# Molecular recognition of fructose-1,6-bisphosphatase isozyme 2 by a minibinder

The target is fructose-1,6-bisphosphatase isozyme 2.

Target sequence: MSFDFLQDGSSPYGARYVGSMVSDIHRTIAYGGIFMYPANEKSPKGKLRLLYECNPIAFLIEQAGGMATTGSQRVLDVQPVEIHQRVPFVVGSPDDVNEFLTFVKKHQ

Starting binder: REHLSVEEALEELGELMFKYFKILADMFKNGKISEEDMKEVFEKMFKTIRVALKGFPKKRKASREEVERVYRKLEQYKKEQFSMVENVIRSQ

Folding the sequences together gives this model.
Amino acid sequence: MSFDFLQDGSSPYGARYVGSMVSDIHRTIAYGGIFMYPANEKSPKGKLRLLYECNPIAFLIEQAGGMATTGSQRVLDVQPVEIHQRVPFVVGSPDDVNEFLTFVKKHQ
Amino acid sequence: REHLSVEEALEELGELMFKYFKILADMFKNGKISEEDMKEVFEKMFKTIRVALKGFPKKRKASREEVERVYRKLEQYKKEQFSMVENVIRSQ
Repeated sequence: MSFDFLQDGSSPYGARYVGSMVSDIHRTIAYGGIFMYPANEKSPKGKLRLLYECNPIAFLIEQAGGMATTGSQRVLDVQPVEIHQRVPFVVGSPDDVNEFLTFVKKHQ
Repeated sequence: REHLSVEEALEELGELMFKYFKILADMFKNGKISEEDMKEVFEKMFKTIRVALKGFPKKRKASREEVERVYRKLEQYKKEQFSMVENVIRSQ
């Protein structure tokens, strides 16, 4: 099920901070699913760095047939303006990412 | 419909890395970032790529030989990128 990793034993927003990024990235690319490092109160701009964390992952996710979004635009379309800039980061299958985006839009 | 092979995806990733090299080189030449900043970014990029590539050959069911070629190519890219970084630094 492409939705399973949102249910890894914690709230959708908290689960990604307790897991290893290495493990989450590998699992998502290899086996599918979704993971998120969204903006929240602790990380208002997101946790991951656009240039050297998000962009390489987003490229390989897209080559694997997935999607990578900040919640508002495609990650690979974000123009870098600062070397350490952070963005919100949501990656997974197109169906899972689109379901997440629909949910966010519905609850704005 | 067919996704790129692991090697083809790695080559296209090299083009993306070159795009970011040009952006970083411009920032360095304009004094916006230090030599250490530029090197740190590329070190972190390659660490991230290595992690992401662990899943990609599994998704594509790549052979052991293909995986080894991909990692050798990635190390070659790393050497080439850092050589370009050093050349930019020396030109300043």

All structures and outcomes here are computed predictions, untested by experiment.

## Helices 1 and 2 against target Tyr52, Pro56 and Phe59

Relative to the starting design, Glu12Gly + Met45Leu + Lys59Arg is predicted to bind better. In binder helix 2, Leu45 keeps methionine's contact with target Tyr52 and adds Pro56, plausibly because a branched hydrocarbon fits well against both rings. Arg59 settles against target Ile29, while Gly12 largely gives up target Phe59. Binder Glu8, Glu11 and Lys19 gain hydrogen bonds, though some packing is lost elsewhere. No replacement can be credited alone, and all three are carried forward.

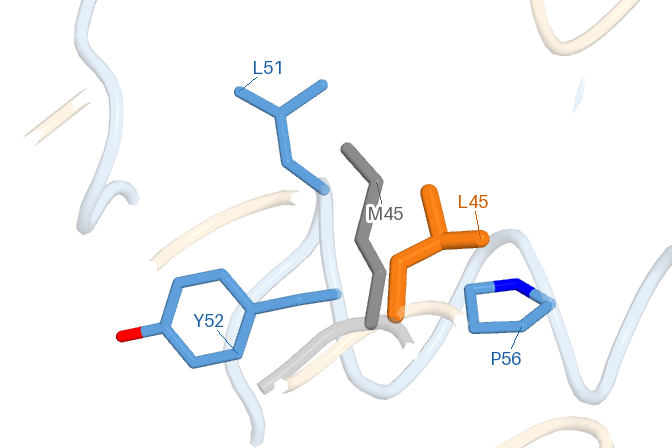
Met45Leu, with the old side chain gray, the new one orange, and target Leu51, Tyr52 and Pro56 blue. In every panel, a dashed line is a polar contact in that particular model; the description keeps to bonds found in a majority of the models.

The Glu11Asp + Ile49Ala + Val85Leu form is predicted to grip the target less tightly than the best design so far, and is set aside. Binder Ile49 rests on target Pro56, which alanine only grazes, so lost nonpolar contact is a likely cost. Asp11 also loses the backbone hydrogen bond to target Gln63. Position 85, in helix 3, stays clear of the target.

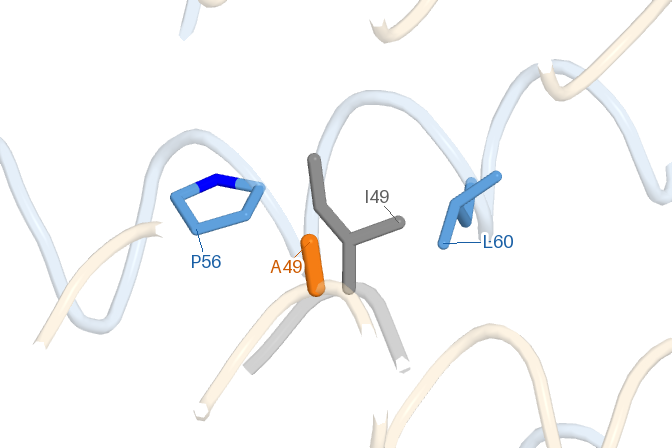
Ile49Ala beside target Pro56 and Leu60.

Glu11Ser + Leu13Ser + Tyr20Phe is expected to lower affinity sharply, and is not kept. All three replacements lie in binder helix 1. Phe20 still touches target Leu51 but lacks the hydroxyl for tyrosine's hydrogen bond to Asn55. Small, polar Ser13 hardly reaches target Phe59, and Ser11 releases Gln63. Polar and nonpolar anchors go together, so their shares of the loss are unknown.

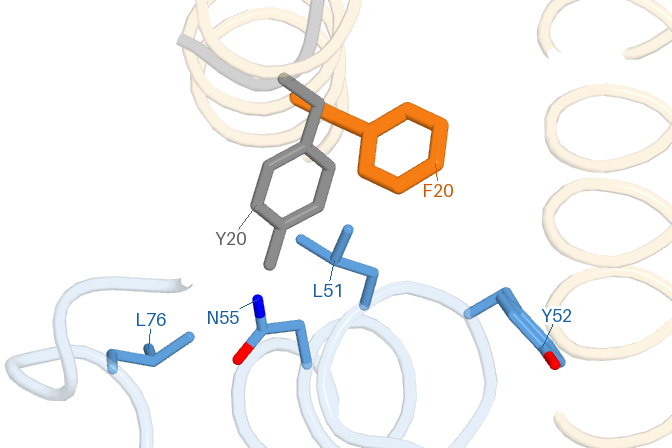
Tyr20Phe with target Leu51, Tyr52, Asn55 and Leu76.

In the next step, Phe21Ala + Lys44Asp + Lys73Arg amounts to a large predicted loss for binding, and is dropped. Binder Asp44 touches target Tyr52 as lysine does, and positions 21 and 73 make no lasting target contact, so these sites explain little directly. The new acid may be repelled by target Glu53, or removing the Phe21 ring may loosen the binder's own fold.

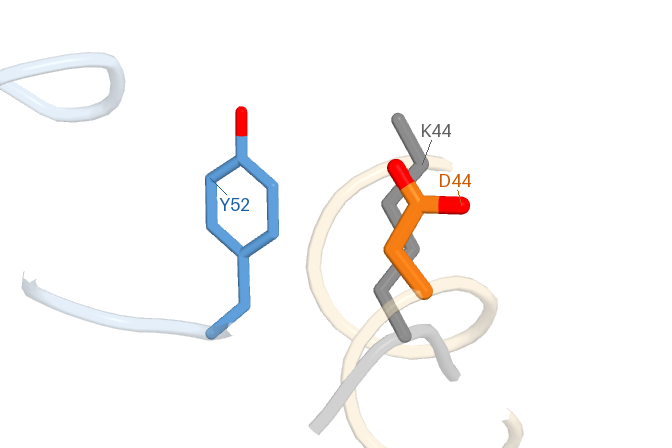
Lys44Asp next to target Tyr52.

The Leu24Ile + Leu45Ile + Leu53Asp variant is predicted to bind far worse, and is discarded. The model cannot place it reliably, so its contacts are unknown. The original binder leucines meet target Ile83, the Tyr52–Pro56 pair and Leu60, respectively. Leu53Asp is the chief suspect on chemical grounds, since burying a carboxylate against a leucine strips away its water and offers no partner in return.

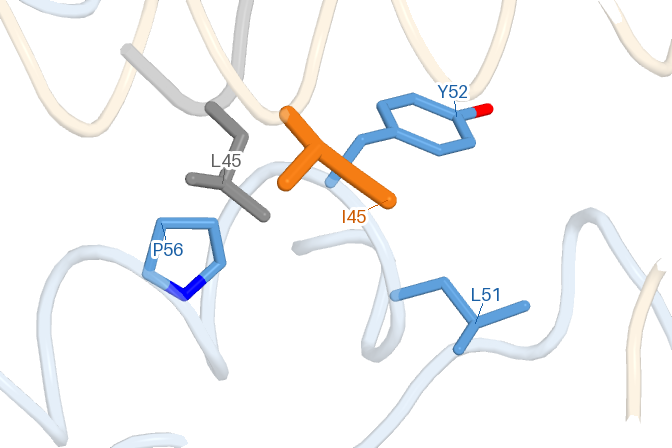
Leu45Ile in the region of target Leu51, Tyr52 and Pro56.

With Leu4His + Val41Pro + Lys44Tyr, predicted binding falls steeply, and the best design so far stands. Again no dependable bound arrangement emerges. Before the change, binder Leu4 lies against target Gln63, Val41 against Tyr52 and Ile83, and Lys44 against Tyr52. Proline lacks the amide hydrogen that helical bonding requires, so it may distort helix 2 just where it meets the target.

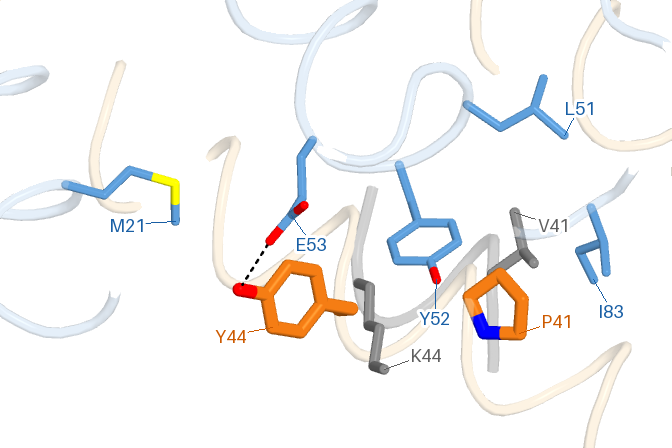
Val41Pro + Lys44Tyr with target Leu51, Tyr52, Glu53 and Ile83.

## The rim around target Gln63, Ala30 and His26

Compared with the best design so far, Leu4Val + Ala9Val + Lys58Ser is predicted to bind worse, and is not adopted. In the binder's N-terminal loop, the shorter Val4 scarcely reaches target Gln63, where leucine sits snugly. Val9 and Ser58 make only glancing contacts, like their predecessors. The hydrogen bonds from binder Glu8, Glu11 and Lys19 disappear, suggesting a small shift of helix 1.

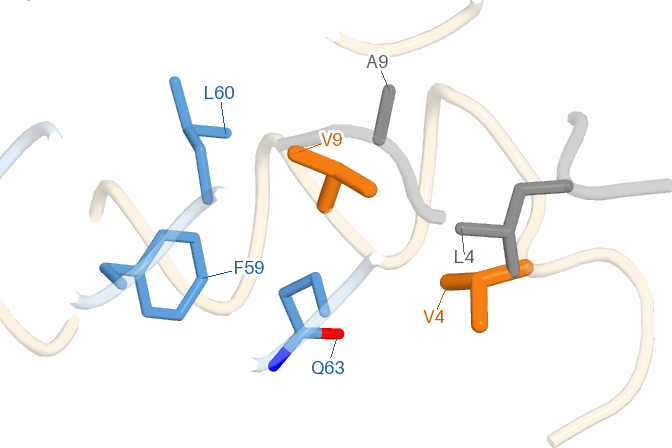
Ala9Val + Leu4Val near target Phe59, Leu60 and Gln63, with the old binder laid onto the new pose.

The Met27Leu + Lys58Leu + Arg60Met form has a much weaker predicted grip, and is set aside. Binder Leu58 gains contact with target Ala30, but Leu27 loses methionine's hold on target Val81. Met60, like the arginine it replaces, only brushes target Gln63, and binder Leu4, Glu8 and Glu11 lose their contacts with that residue. With some packing gained elsewhere, the contacts do not fully explain so large a drop.

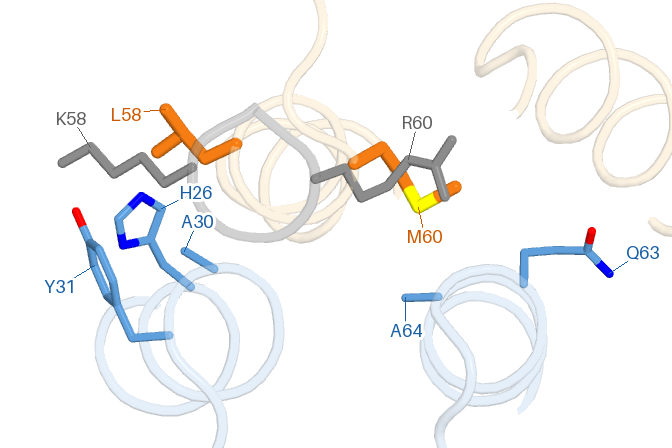
Lys58Leu + Arg60Met with target Ala30, Tyr31, Gln63 and Ala64.

Lys19Asp + Leu45Ile + Gly55Asp is expected to reduce affinity greatly, and is not kept. Binder Asp19 cannot donate lysine's hydrogen bond to the backbone of target Leu76. Ile45 retains target Tyr52 and Pro56, and Asp55 gains a hydrogen bond to target His26. That bond may not repay the cost of dehydrating an acid or displacing glycine, though the cause remains unresolved.

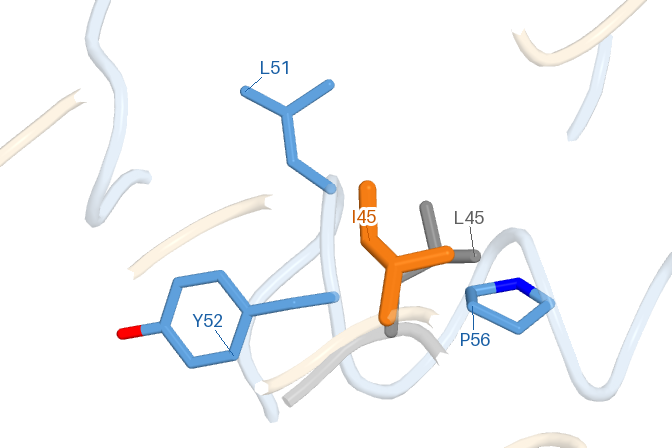
Leu45Ile against target Leu51, Tyr52 and Pro56.

## The target loop from Pro80 to His84

Leu24Ile + Asp37Glu + Pro57Leu is a predicted gain for binding, and becomes the best design so far. In binder helix 2, position 37 moves from target Ile83 to a hydrogen bond with His84, plausibly through glutamate's extra reach. Ile24 keeps target Ile83, which binder Met27 now joins. Leu57 makes no lasting target contact, so any benefit is probably conformational. The hydrogen bonds from binder Glu8, Glu11 and Lys19 vanish here too, which suggests they are dispensable.

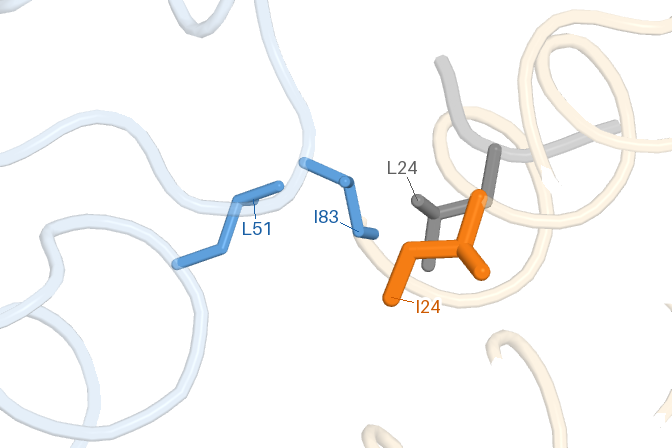
Leu24Ile beside target Leu51 and Ile83.

The His3Glu + Met27Phe + Lys44Arg variant is predicted to bind about as well, so the best design so far is unchanged. Binder Phe27 adds target Val81 to methionine's contacts with Glu82 and Ile83. Arg44 stays on target Tyr52 and forms a salt bridge with Glu53, while Glu3 leans on target Ala64. These additions bring no net benefit, perhaps because water competes well for such peripheral sites.

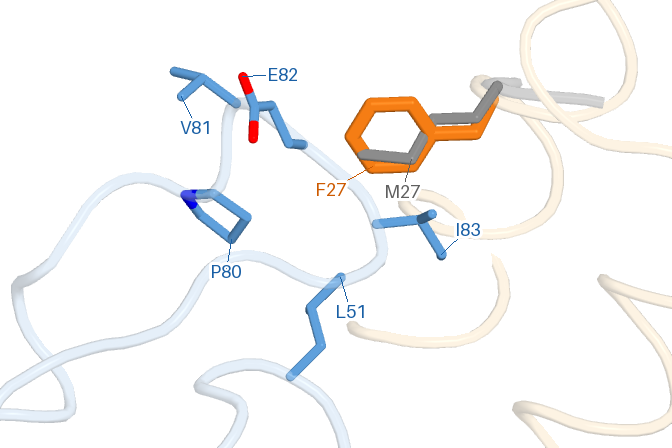
Met27Phe along target Pro80, Val81, Glu82 and Ile83.

For Met27Tyr + Lys54Tyr + Arg59Leu, predicted binding goes down, and the step is not retained. Binder Tyr27 adds a hydrogen bond to the backbone of target Glu82, and Tyr54 preserves contact with target His26. Leu59, however, trades arginine's packing on target Ile29 and Ala30, and its hydrogen bond to the Ile29 backbone, for a contact with Ala64. Losing that long hydrogen-bond donor is a plausible cause.

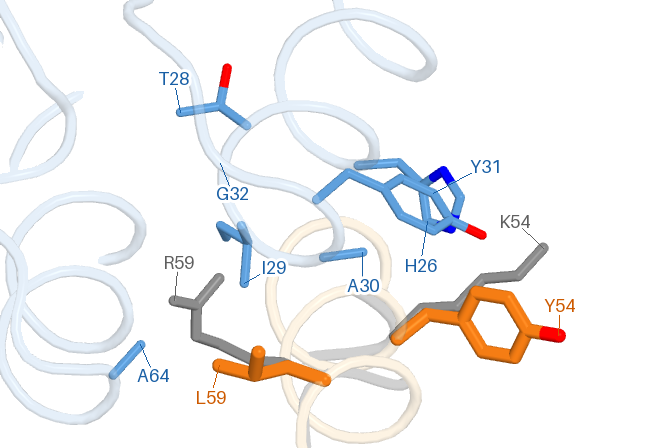
Arg59Leu + Lys54Tyr with target His26, Ile29, Ala30 and Ala64.

## The nonpolar face around target Leu60

Against the best design so far, Leu13Lys + Phe56His + Arg60His is expected to bind far worse, and is discarded. Binder Lys13 abandons target Phe59. His56, smaller and more polar than phenylalanine, leaves target Leu60, Gln63 and Ala64 and merely skims Ile29. His60 loses the hydrogen bond that arginine makes to the Gln63 backbone in this background. Together they appear to uncover much of the target helix.

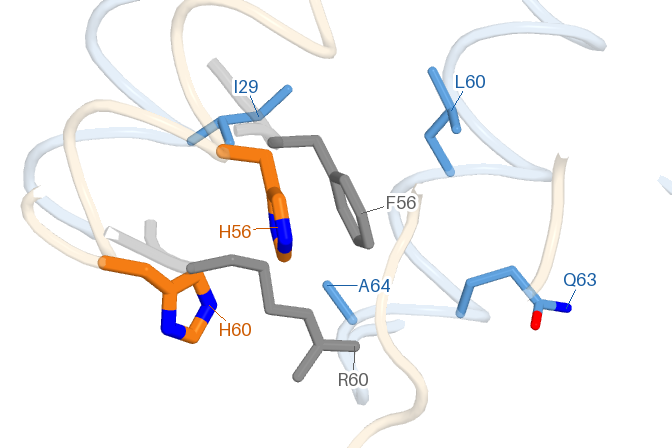
Phe56His + Arg60His with target Ile29, Leu60, Gln63 and Ala64.

The His3Tyr + Val51Ile + Ala52Val form is modelled as holding the target less tightly, and is not adopted. Binder Val52 adds target Ile29 and Ile57 to alanine's contact with Leu60, but neighbouring Ile51 loses target Ile25 and keeps only Val22. Tyr3 remains marginal. Extra bulk at position 52 may wedge helix 2 away from its best fit.

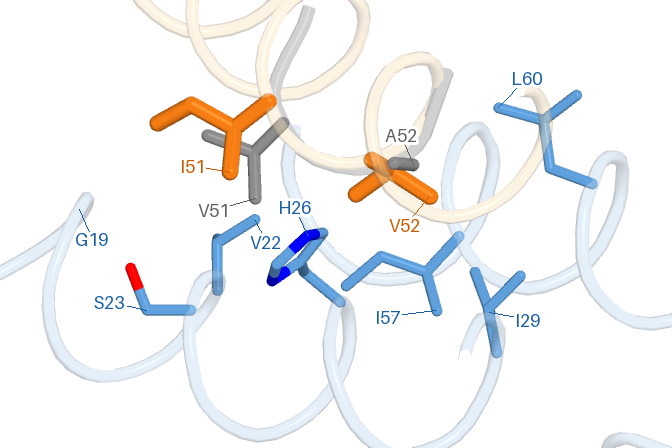
Ala52Val + Val51Ile among target Val22, Ile29, Ile57 and Leu60.

Leu4Ile + Leu13Phe + Glu37Lys is expected to lower affinity considerably, and is dropped. Binder Ile4 keeps target Gln63, and Phe13 extends from target Phe59 to Leu60. The charge reversal at position 37 removes the hydrogen bond to target His84, while binder Ala9 and Arg60 lose hold of Gln63. Both the lost acceptor and crowding by the new ring could contribute.

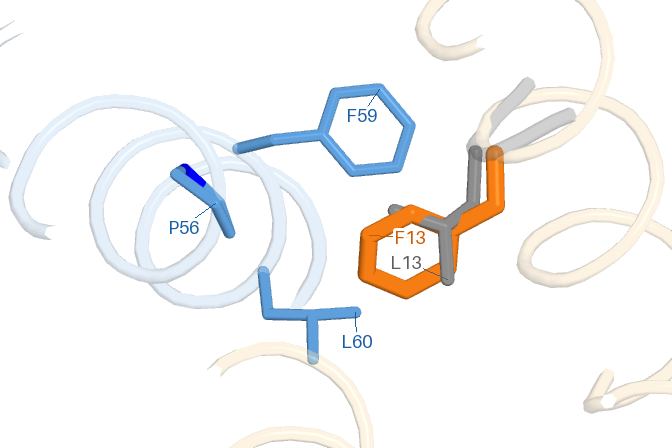
Leu13Phe against target Pro56, Phe59 and Leu60.

## The middle of helix 2, from target Glu53 to Val22

Ile23Val + Ile24Leu + Thr48Asp comes out as a heavy loss for predicted binding, and is set aside. Binder Thr48 donates a hydrogen bond to the backbone of target Tyr52 and nestles against Glu53, Pro56 and Ile57. Aspartate gives up the bond and the nonpolar contacts and brings negative charge near Glu53, a likely penalty. Val23 recedes from target Pro80, Leu24 keeps Ile83, and binder Glu37 loses His84.

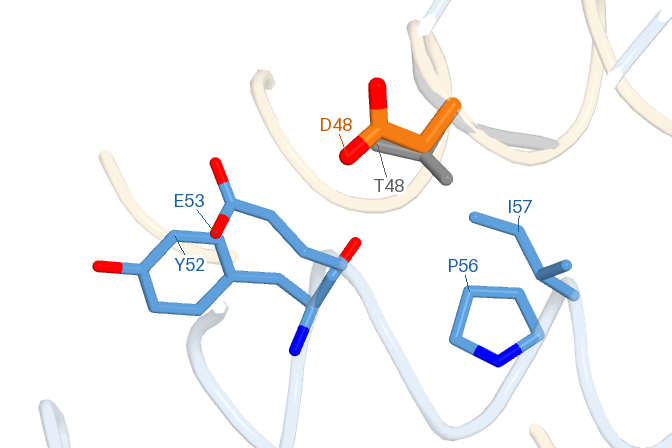
Thr48Asp with target Tyr52, Glu53, Pro56 and Ile57.

The Thr48Arg + Gly55Trp + Phe56Val variant is predicted to bind much worse, and is not kept. Binder Arg48 forms a salt bridge with target Glu53 but, like aspartate, lacks the bond to the Tyr52 backbone. Trp55 finds no lasting partner, and Val56 only grazes target Leu60. Binder Val51 and Lys54 also disengage, suggesting that a favorable charge pair cannot make up for disrupted fit.

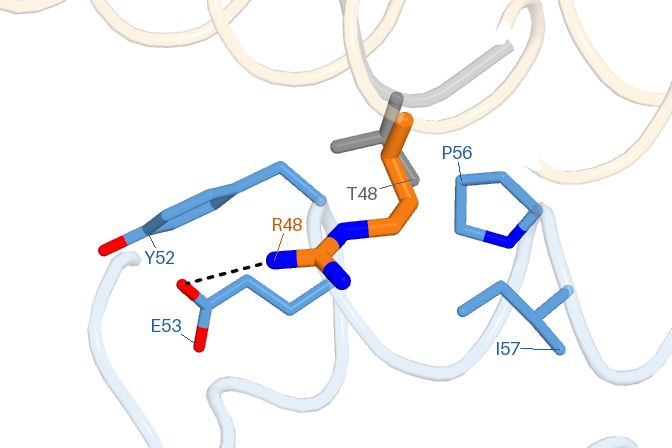
Thr48Arg with target Tyr52, Glu53, Pro56 and Ile57.

With Leu4Arg + Val51Phe + Lys58Val, predicted binding goes up, and all three replacements are kept. Binder Phe51 retains target Val22 and Ile25 and reaches Phe5 and His26, apparently filling space that valine leaves open. Arg4 stays against target Gln63 and adds a hydrogen bond between the two backbones. Val58 preserves contact with target Ala30 and Tyr31, while binder Lys54 leaves His26. The ring is an appealing explanation, but it is never tested alone.

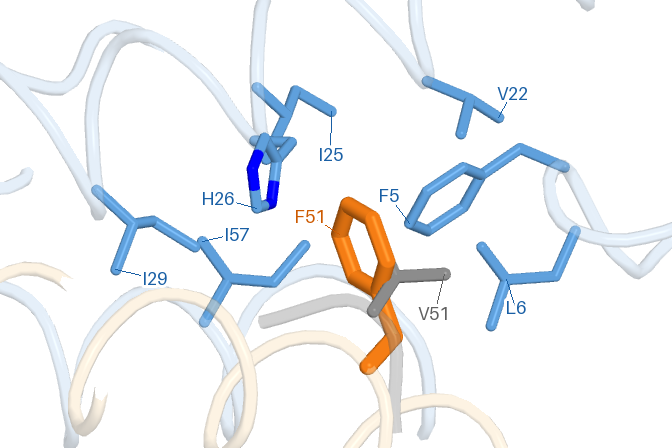
Val51Phe among target Phe5, Val22, Ile25 and His26.

## The interface as a whole

The best design overall combines Glu12Gly + Met45Leu + Lys59Arg, Leu24Ile + Asp37Glu + Pro57Leu and Leu4Arg + Val51Phe + Lys58Val. It is predicted to bind far better than the start, with a confidently modelled interface.

Final binder: REHRSVEEALEGLGELMFKYFKIIADMFKNGKISEEEMKEVFEKLFKTIRFALKGFLVRRKASREEVERVYRKLEQYKKEQFSMVENVIRSQ

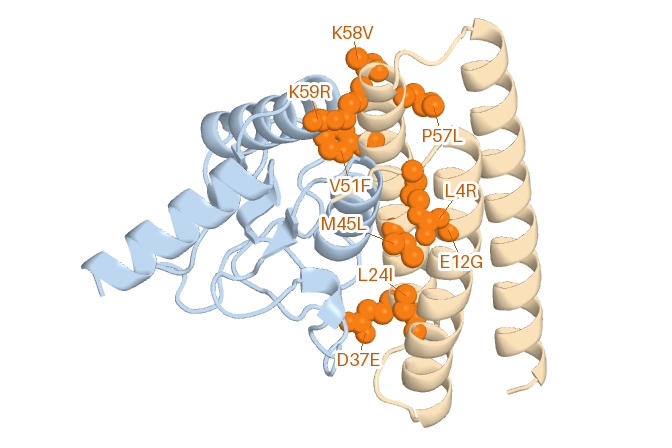
The final complex, with the target pale blue, the binder pale orange, and side chains that differ from the start as orange spheres.

Because replacements come in groups, preferences at single positions are inferences. The predictions favor a continuous nonpolar surface on the binder: Leu13 and Leu16 on target Phe59; Leu45 and Ile49 on target Pro56; a small Ala52, with Leu53 and aromatic Phe56, on target Leu60; and Phe51 beside target Phe5, Val22 and Ile25. Binder Ile24, Met27, Ile33 and Val41 cover target Ile83.

They also favor a few well-placed polar groups: the hydroxyls of binder Tyr20 and Thr48 for target Asn55 and the Tyr52 backbone, Glu37 for target His84, and Arg59 for the target Ile29 backbone. Lysine or arginine suits binder position 44.

The designs predicted to bind worse suggest avoiding acids at binder positions 44, 48 and 53, proline at 41, added bulk at 52, and smaller or polar side chains at 13, 49 and 56. An extra salt bridge or rim contact appears to count for less than preserving the central fit.